Researcher: The target is a YcaO domain-containing protein from Roseburia intestinalis, with this sequence: MERNIEIIDKLHSYVWAKENEIVIKEYFVDNITFDNLRDCLIGNAKILEEDFEKQIYVVTVDSGINNMNGALIVIQRVDNNKLSLAGYAREGWINQHTAEKAILKIIEQIKSKYKECALL

The starting design is a 68-residue minibinder: SERERNILRAVAAMSDEERDRAADVLARANGADREDLRAVLDDAGRTGDPEAQRRVIALVELTEIELQ

Predicted complex (target, then binder):
């Protein structure tokens, strides 16, 4: 069974990422709404797209370091208690884990507002 | 944002030759086909297609490329 099809398809509408270049993470969050998710993203990421039908945000997250690549993160509110994220970033010869770091940056912001937020 | 507007303004102002060079640079930086990138740049700059514009913004932001 393929999981996260919608966020991977959305990611591919922006970039030509290979399957092994995409970071997939799922998180439990106690009772999060689409609007509250948006509030967690504002200030820490730039929202490029809001898809209310699919409950998806597409964002870019800056590395915070000059001349270092940013990351593209697609976030879906699967239900009131589950977020799925697909992340992509260009890596050089040495993998800097840019997409994973960007996802953690978003999750840290969510954890600041939701005491129950855990990796699944 | 001001950066996003600057990106789109630069793409809209490009000549055909500038679009070819930008397509090559963006394709190399993003591991993509140059022809695919050229089509996206044409849609964003000439047609003004909002989806293509968002796509260009994402591609530029991911790679820190200057399109000037």
């Amino acid at each position: 069974m393929e999981r996260n099809i919608e966020i991977i398809d959305k990611l591919h509408s922006y970039v030509w990422a290979k399957e092994n270049e995409i970071v997939i993470k799922e998180y439990f969050v106690d009772n999060i709404t689409f609007d509250n998710l948006r509030d967690c993203l504002i200030g820490n990421a730039k929202i490029l797209e809001e898809d209310f039908e699919k409950q998806i945000y597409v964002v870019t997250v800056d590395s915070g370091i000059n001349n270092m690549n940013g990351a593209l993160i697609v976030i879906q509110r699967v239900d009131n208690n589950k977020l799925s994220l697909a992340g992509y970033a260009r890596e050089g010869w040495i993998n800097q884990h840019t997409a994973e770091k960007a996802i953690l940056k978003i999750i840290e912001q969510i954890k600041s507002k939701y005491k129950e937020c855990a990796l699944l | 944002s001001e950066r996003e507007r600057n990106i789109l303004r630069a793409v809209a102002a490009m000549s055909d030759e500038e679009r070819d060079r930008a397509a090559d640079v963006l394709a190399r930086a993003n591991g993509a086909d140059r022809e695919d990138l050229r089509a996206v740049l044409d849609d964003a700059g000439r047609t003004g297609d909002p989806e293509a514009q968002r796509r260009v913004i994402a591609l530029v932001e991911l790679t820190e490329i200057e399109l000037q």

What is the site like?

Modeller: On the target, Tyr14 and Trp16 offer aromatic surfaces, and strands contribute the nonpolar Leu48, Ala71 and Leu72. Charges come from Lys46, Glu49, Asp62 and Arg90. The binder meets this site mainly through its fourth helix. Every structure and binding effect here is a computer prediction, not a measurement.

Researcher: What does Glu4Met do, in the binder's first helix?

Modeller: It is predicted to boost binding. Glutamate only grazes the target's Lys46 and Leu48, whereas methionine rests against both. A nonpolar side chain probably suits the leucine and the hydrocarbon stem of the lysine better. The replacement is kept.

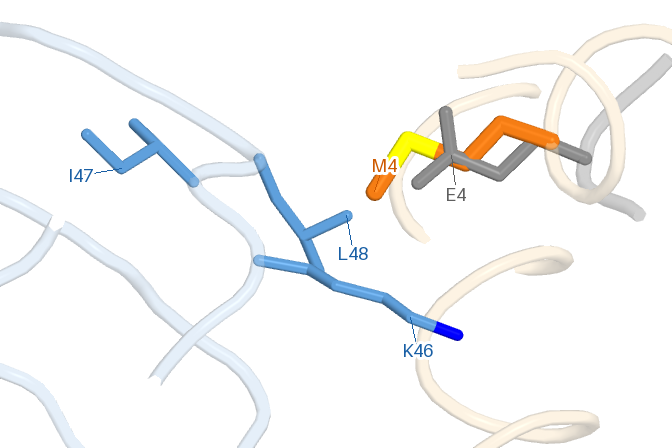
Glu4Met beside target Lys46, Ile47 and Leu48, with the old side chain gray, the new one orange and target residues blue. Throughout, dashed lines are the polar contacts of just the one model drawn; a bond that most other predictions lack is treated as absent in the text.

Researcher: And adding Leu37Val, in the third helix?

Modeller: This variant outperforms the best design so far in silico, so Val37 stays too. Both side chains touch the target's Trp16, but binder Val40 now joins in. Binder Arg55 gains a hydrogen bond to the target's His12 backbone, and Ala29 switches its backbone hydrogen bond from target Arg90 to Asn69, though some other contacts go. The smaller residue may let the helices settle differently around the tryptophan.

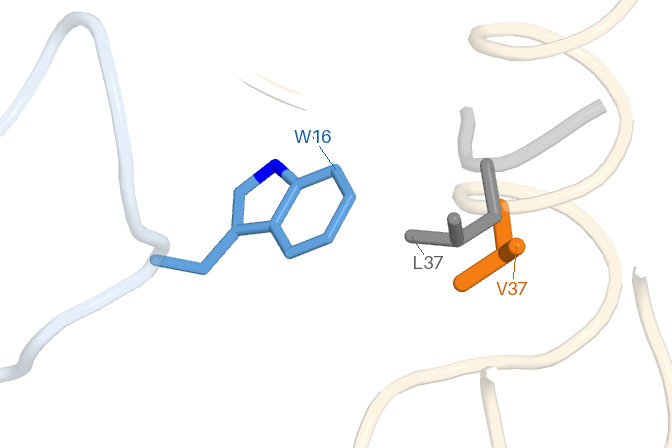
Leu37Val next to the target's Trp16.

Researcher: How does Ala32Leu fare, in the loop after the second helix?

Modeller: It is predicted to diminish binding sharply, and is dropped. Leucine touches the target's Trp16 as alanine does, but binder Asp36 and Val37 lose contact with that ring. It may be bulky enough to crowd them away.

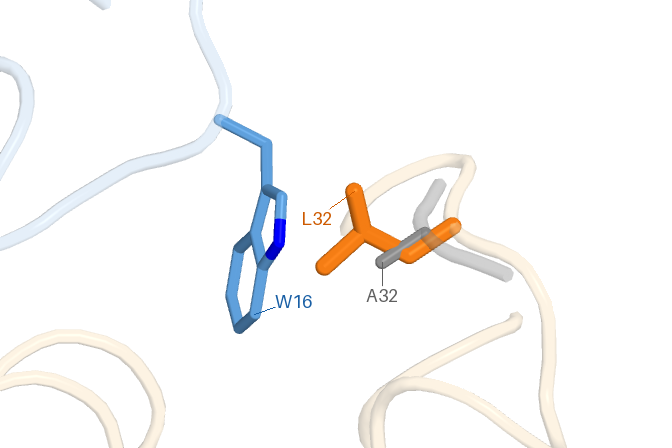
Ala32Leu next to the target's Trp16.

Researcher: What about Leu59Val, in the fourth helix?

Modeller: In silico it underperforms by a wide margin, so Leu59 stays. Valine still meets the target's Trp16, but the contacts that Val37 brings through binder Ala29, Val40 and Arg55 are lost. Leucine's longer reach may hold that arrangement together, and valine is also less suited to a helix.

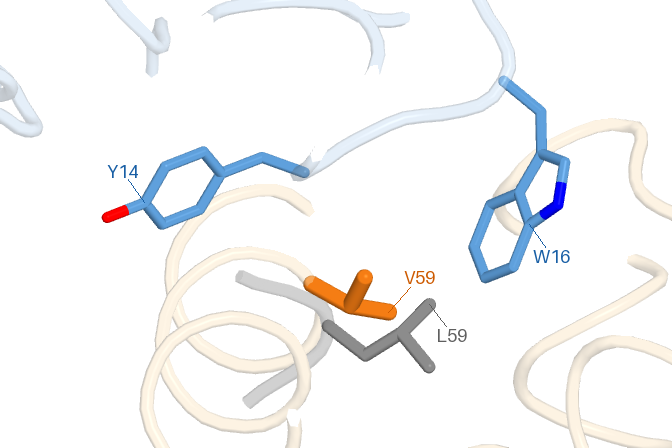
Leu59Val with the target's Tyr14 and Trp16.

Researcher: And Leu62Met, further along that helix?

Modeller: It is predicted to diminish binding and is not kept. Methionine preserves the backbone hydrogen bond to target Gly70 and the contacts with Ala71 and Leu72. It reaches Tyr88, but no longer sits snugly against Thr60 and Gly70. Leucine's branched end seems to fit this patch better.

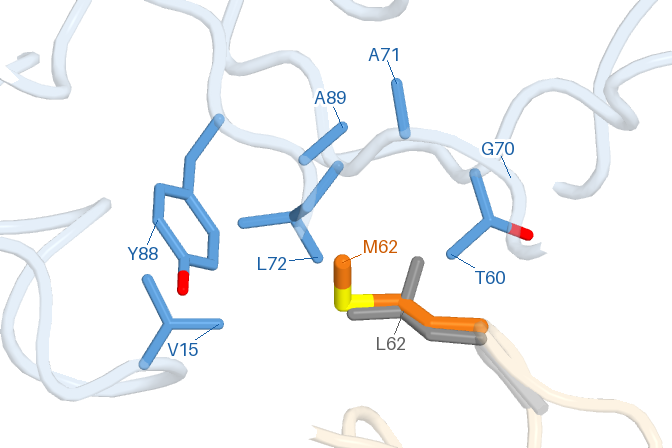
Leu62Met among target Thr60, Gly70, Ala71, Leu72 and Tyr88.

Researcher: What happens with Met4Glu + Glu51Ala + Glu61His?

Modeller: The combination underperforms in silico and is set aside. Binder position 4 gives up target Leu48, and Ala51 lacks the glutamate's faint contact with target Ser13. His61 leans on target Thr60 in place of forming a salt bridge to Lys46. Losing either the nonpolar contact or the charge pair could matter, but their effects cannot be separated here.

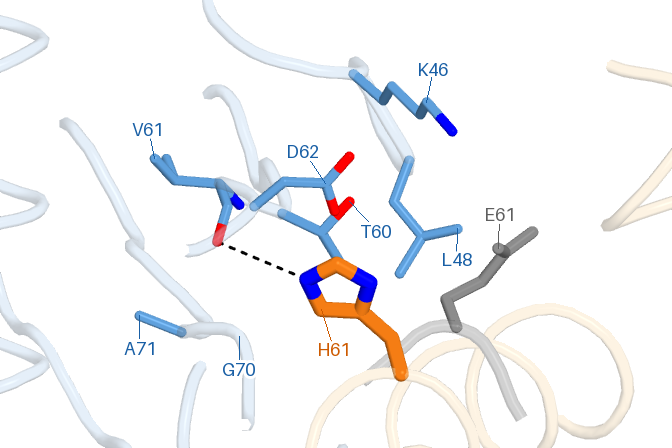
Glu61His near target Lys46, Leu48, Thr60 and Asp62.

Researcher: What does Arg54Lys do, in the fourth helix?

Modeller: It is predicted to diminish binding greatly, so arginine remains. Lysine still lies against target Tyr14 and even adds a salt bridge to Glu49. Elsewhere, the binder loses hydrogen bonds to target Asn69 and His12, and its Leu62 leaves Thr60. The cost may lie in this wider shift, despite the unchanged charge.

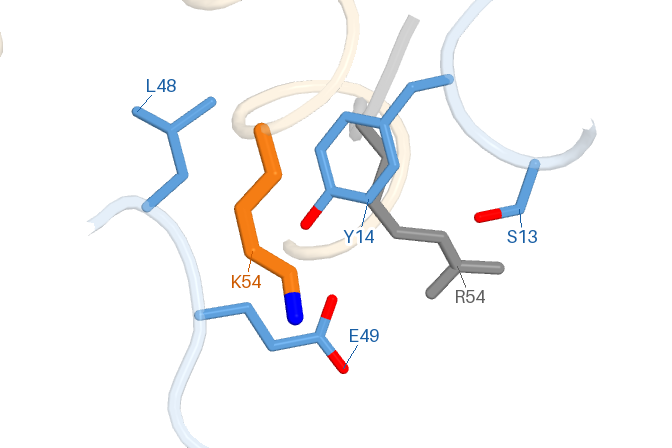
Arg54Lys with target Ser13, Tyr14, Leu48 and Glu49.

Researcher: How about Met4Arg + Asn30Ser + Leu59His?

Modeller: This variant underperforms severely in silico and is discarded. It has no reliable placement on the target, so its contacts are unknown. Polar groups replace the binder's nonpolar partners for target Leu48 and Trp16, a plausible cause, while the original Asn30 only brushes target Asn69 and Arg90. No single replacement can be blamed.

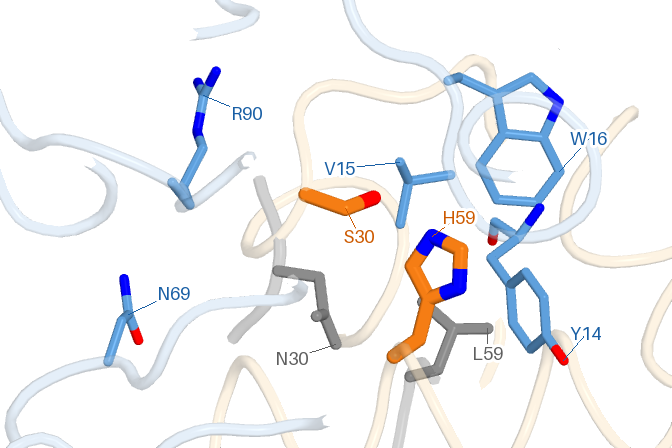
Leu59His and Asn30Ser with target Tyr14, Trp16, Asn69 and Arg90.

Researcher: And Arg3Gln + Gly31Tyr + Arg54Trp?

Modeller: Together they are predicted to diminish binding heavily, and none is kept. Again the bound arrangement is uncertain. Gln3 removes a positive charge near target Lys46, but Tyr31 replaces a flexible loop glycine near target Arg90, and Trp54 puts a large ring where arginine meets target Tyr14. The added bulk may be hard to accommodate.

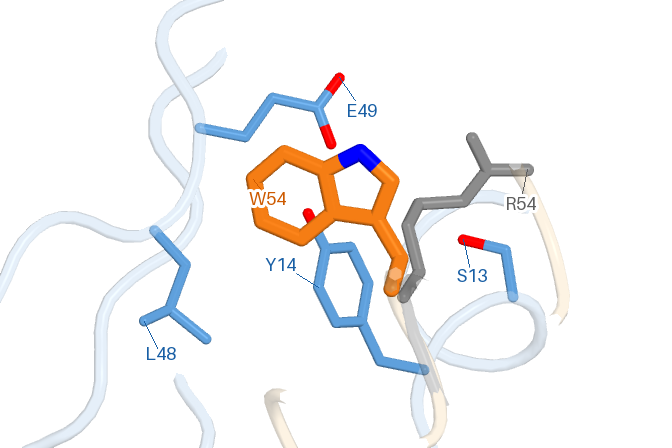
Arg54Trp, laid onto the earlier design's pose, with target Ser13, Tyr14, Leu48 and Glu49.

Researcher: What comes of Met4Glu + Val11Leu + Ala39Asp?

Modeller: It underperforms markedly in silico, leaving the best design so far unchanged. Glu4 only skims the target's Leu48, where methionine makes firm contact, and binder Val40 leaves target Trp16. Binder positions 11 and 39 have no lasting target contact before or after, so any effect of theirs may act through the binder's fold.

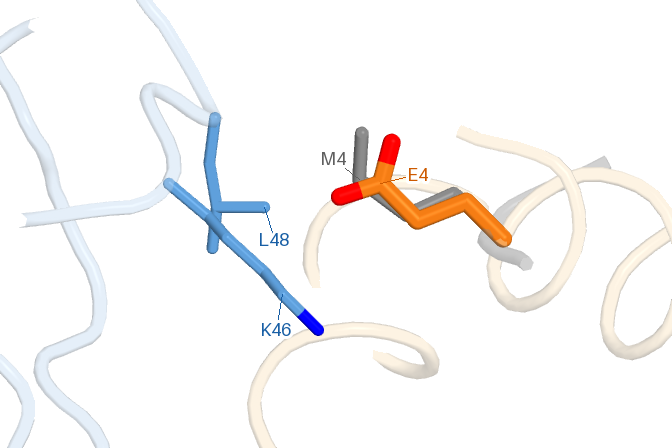
Met4Glu near target Lys46 and Leu48, with the old binder laid onto the new pose.

Researcher: What does Arg55Lys do, in the fourth helix?

Modeller: It is predicted to boost binding greatly, and is carried forward. Lysine keeps arginine's contacts with target Tyr14 and Trp16 and its hydrogen bond to the His12 backbone. It also hydrogen-bonds to the backbone of Ser13, a residue that binder Glu51 and Arg54 now rest against. The shorter side chain probably places its charged tip well among the backbone carbonyls.

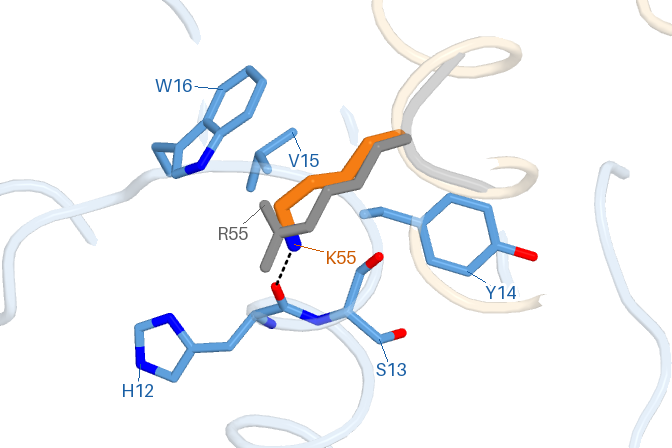
Arg55Lys alongside the target stretch from His12 to Trp16.

Researcher: And Arg54Thr + Glu61Ala + Leu62Ile, all in that helix?

Modeller: In silico this variant falls far short, underperforming the Lys55 design, which stays. No dependable bound structure emerges. The binder gives up the arginine that meets target Ser13 and Tyr14, the glutamate that pairs with Lys46, and the leucine beside Ala71 and Leu72. Any of these losses could contribute.

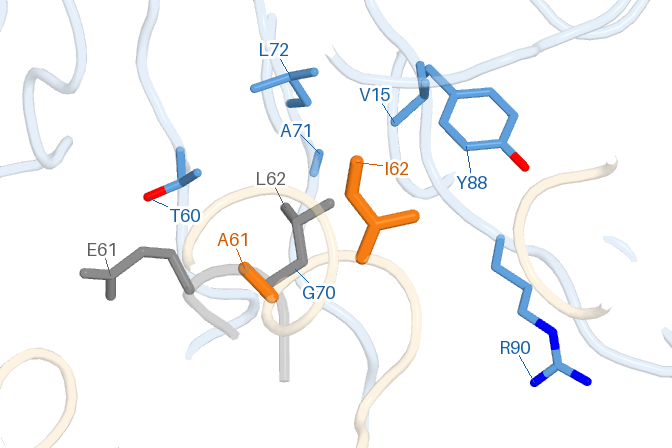
Leu62Ile and Glu61Ala with target Thr60, Gly70, Ala71, Leu72 and Tyr88.

Researcher: How does Glu64Arg fare, just past the fourth helix?

Modeller: It is predicted to diminish binding steeply, so Glu64 stays. The local contacts do not explain this, since a like-charge approach to target Asp62 becomes a salt bridge. However, binder Ala29, Val40 and Glu51 lose contacts with target Asn69, Trp16 and Ser13, respectively. The new pair may come at the expense of the overall fit.

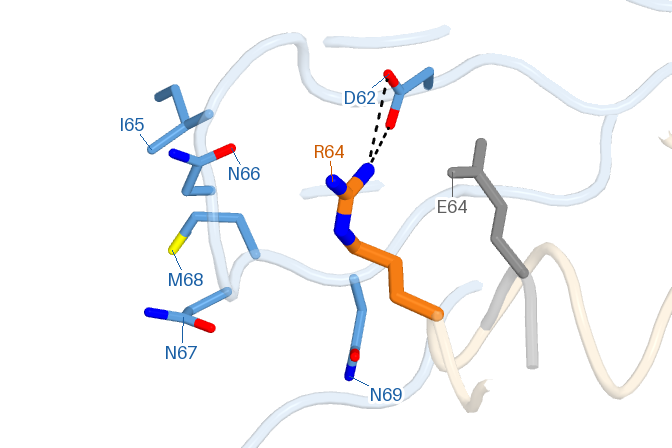
Glu64Arg near target Asp62 and the stretch from Ile65 to Asn69.

Researcher: What about Met4Leu + Ala32Val + Thr63Ser?

Modeller: It outperforms the best design so far in silico, and all three are kept. Leu4 still meets target Leu48, Val32 still meets Trp16, and Ser63 grazes Asn69 as threonine does. Binder Val37 and Glu61 actually lose close packing against target Trp16 and Lys46, so the contacts do not account for the gain, and no one replacement earns the credit.

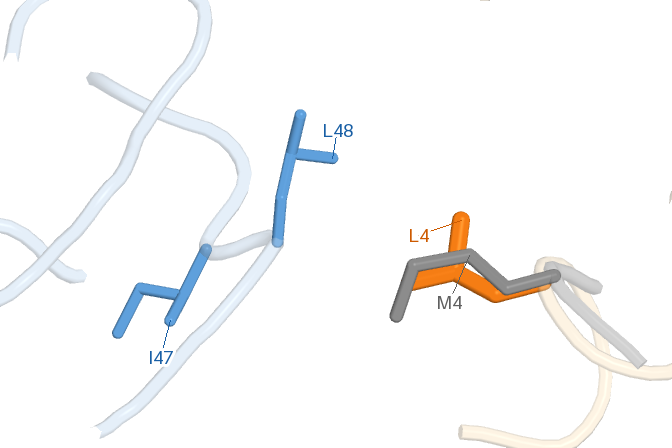
Met4Leu beside target Ile47 and Leu48.

Researcher: And Leu4Met + Asp49Glu + Glu51Val?

Modeller: Predicted binding is about unchanged, and the variant is not adopted. Met4 covers target Leu48 as leucine does, Val51 takes over the glutamate's contact with target Ser13, and binder loop position 49 has no steady partner either way. This suggests some tolerance at these positions, though opposing effects could cancel.

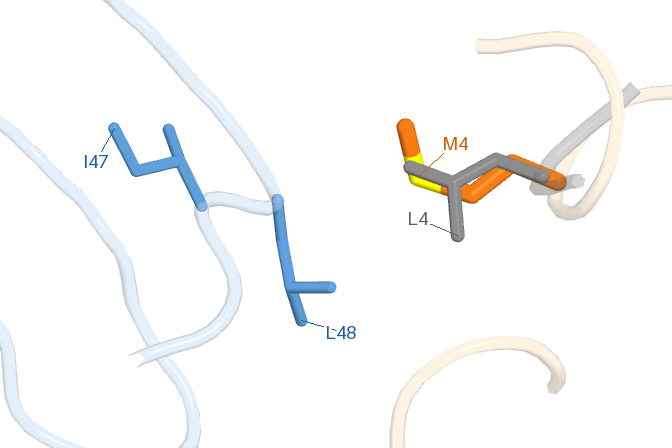
Leu4Met beside target Ile47 and Leu48.

Researcher: What does Leu62Ala do?

Modeller: It is predicted to diminish binding drastically, and leucine is retained. The variant cannot be placed on the target with confidence. A lone methyl group is presumably too small to fill the space that leucine occupies against target Thr60, Gly70, Ala71 and Leu72.

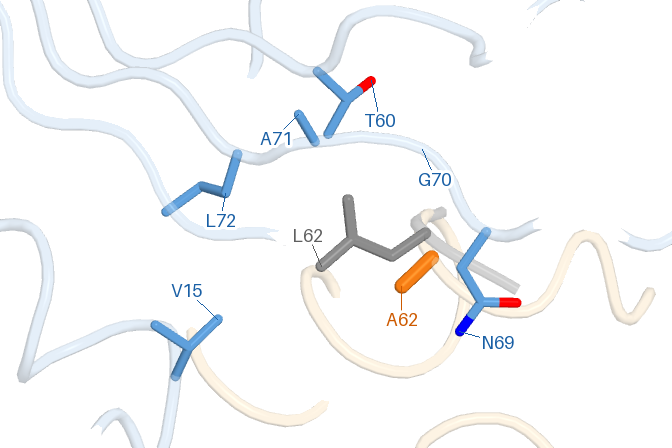
Leu62Ala, laid onto the earlier design's pose, with target Thr60, Gly70, Ala71 and Leu72.

Researcher: And Leu4Glu?

Modeller: That variant strongly underperforms in silico and is dropped. Leucine's firm contact with target Leu48 gives way to a glancing one with Ile47 and Leu48, although binder Asn30 gains a hydrogen bond to target Asn69. As with the other glutamates at position 4, a charged tip seems a poor partner for this nonpolar surface.

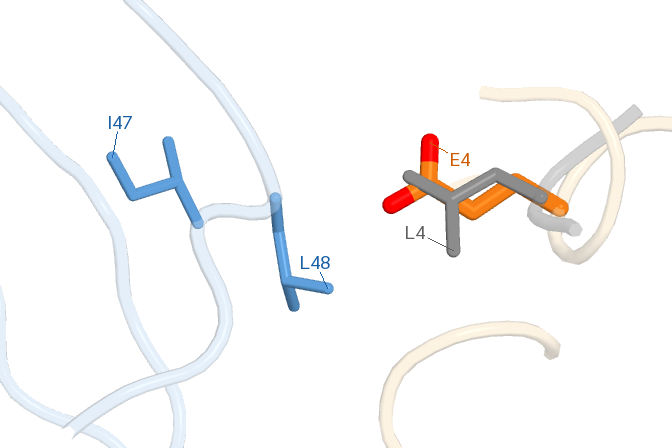
Leu4Glu beside target Ile47 and Leu48.

Researcher: Which design is best overall?

Modeller: The one carrying Glu4Leu + Ala32Val + Leu37Val + Arg55Lys + Thr63Ser. It far outperforms the start in silico, and its interface is predicted with confidence. Its sequence is: SERLRNILRAVAAMSDEERDRAADVLARANGVDREDVRAVLDDAGRTGDPEAQRKVIALVELSEIELQ

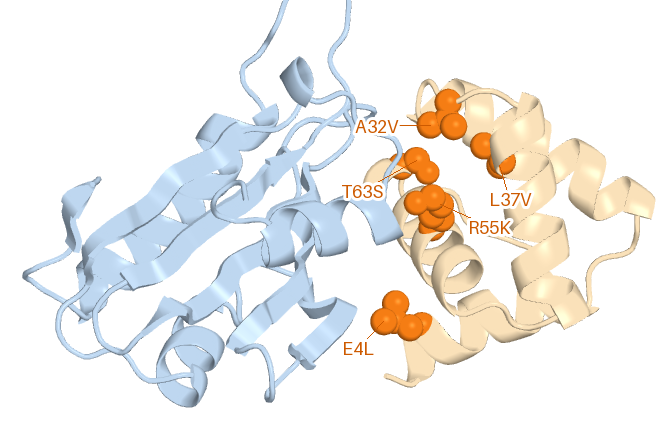
The whole final complex, with the target pale blue, the binder pale orange and side chains that differ from the start as orange spheres.

Researcher: So what does this target want from a binder?

Modeller: The predictions favor well-fitted nonpolar side chains: leucine at binder position 62 against target Ala71 and Leu72, leucine at 59 against Trp16, and leucine or methionine at 4 against Leu48. Around Trp16 they also favor compact residues, with valine at 37 and alanine or valine at 32.

Among polar residues, they favor lysine at 55 for the target's His12 and Ser13 backbone, and arginine at 54 beside Tyr14. Glu61 pairs with target Lys46 and seems worth keeping, though no variant changes it alone.

They argue against glutamate at binder position 4, leucine at 32, smaller side chains at 59 or 62, and methionine at 62. They also argue against lysine at 54 and arginine at 64, each of which gains a salt bridge yet loses contacts elsewhere and is predicted to bind much less well.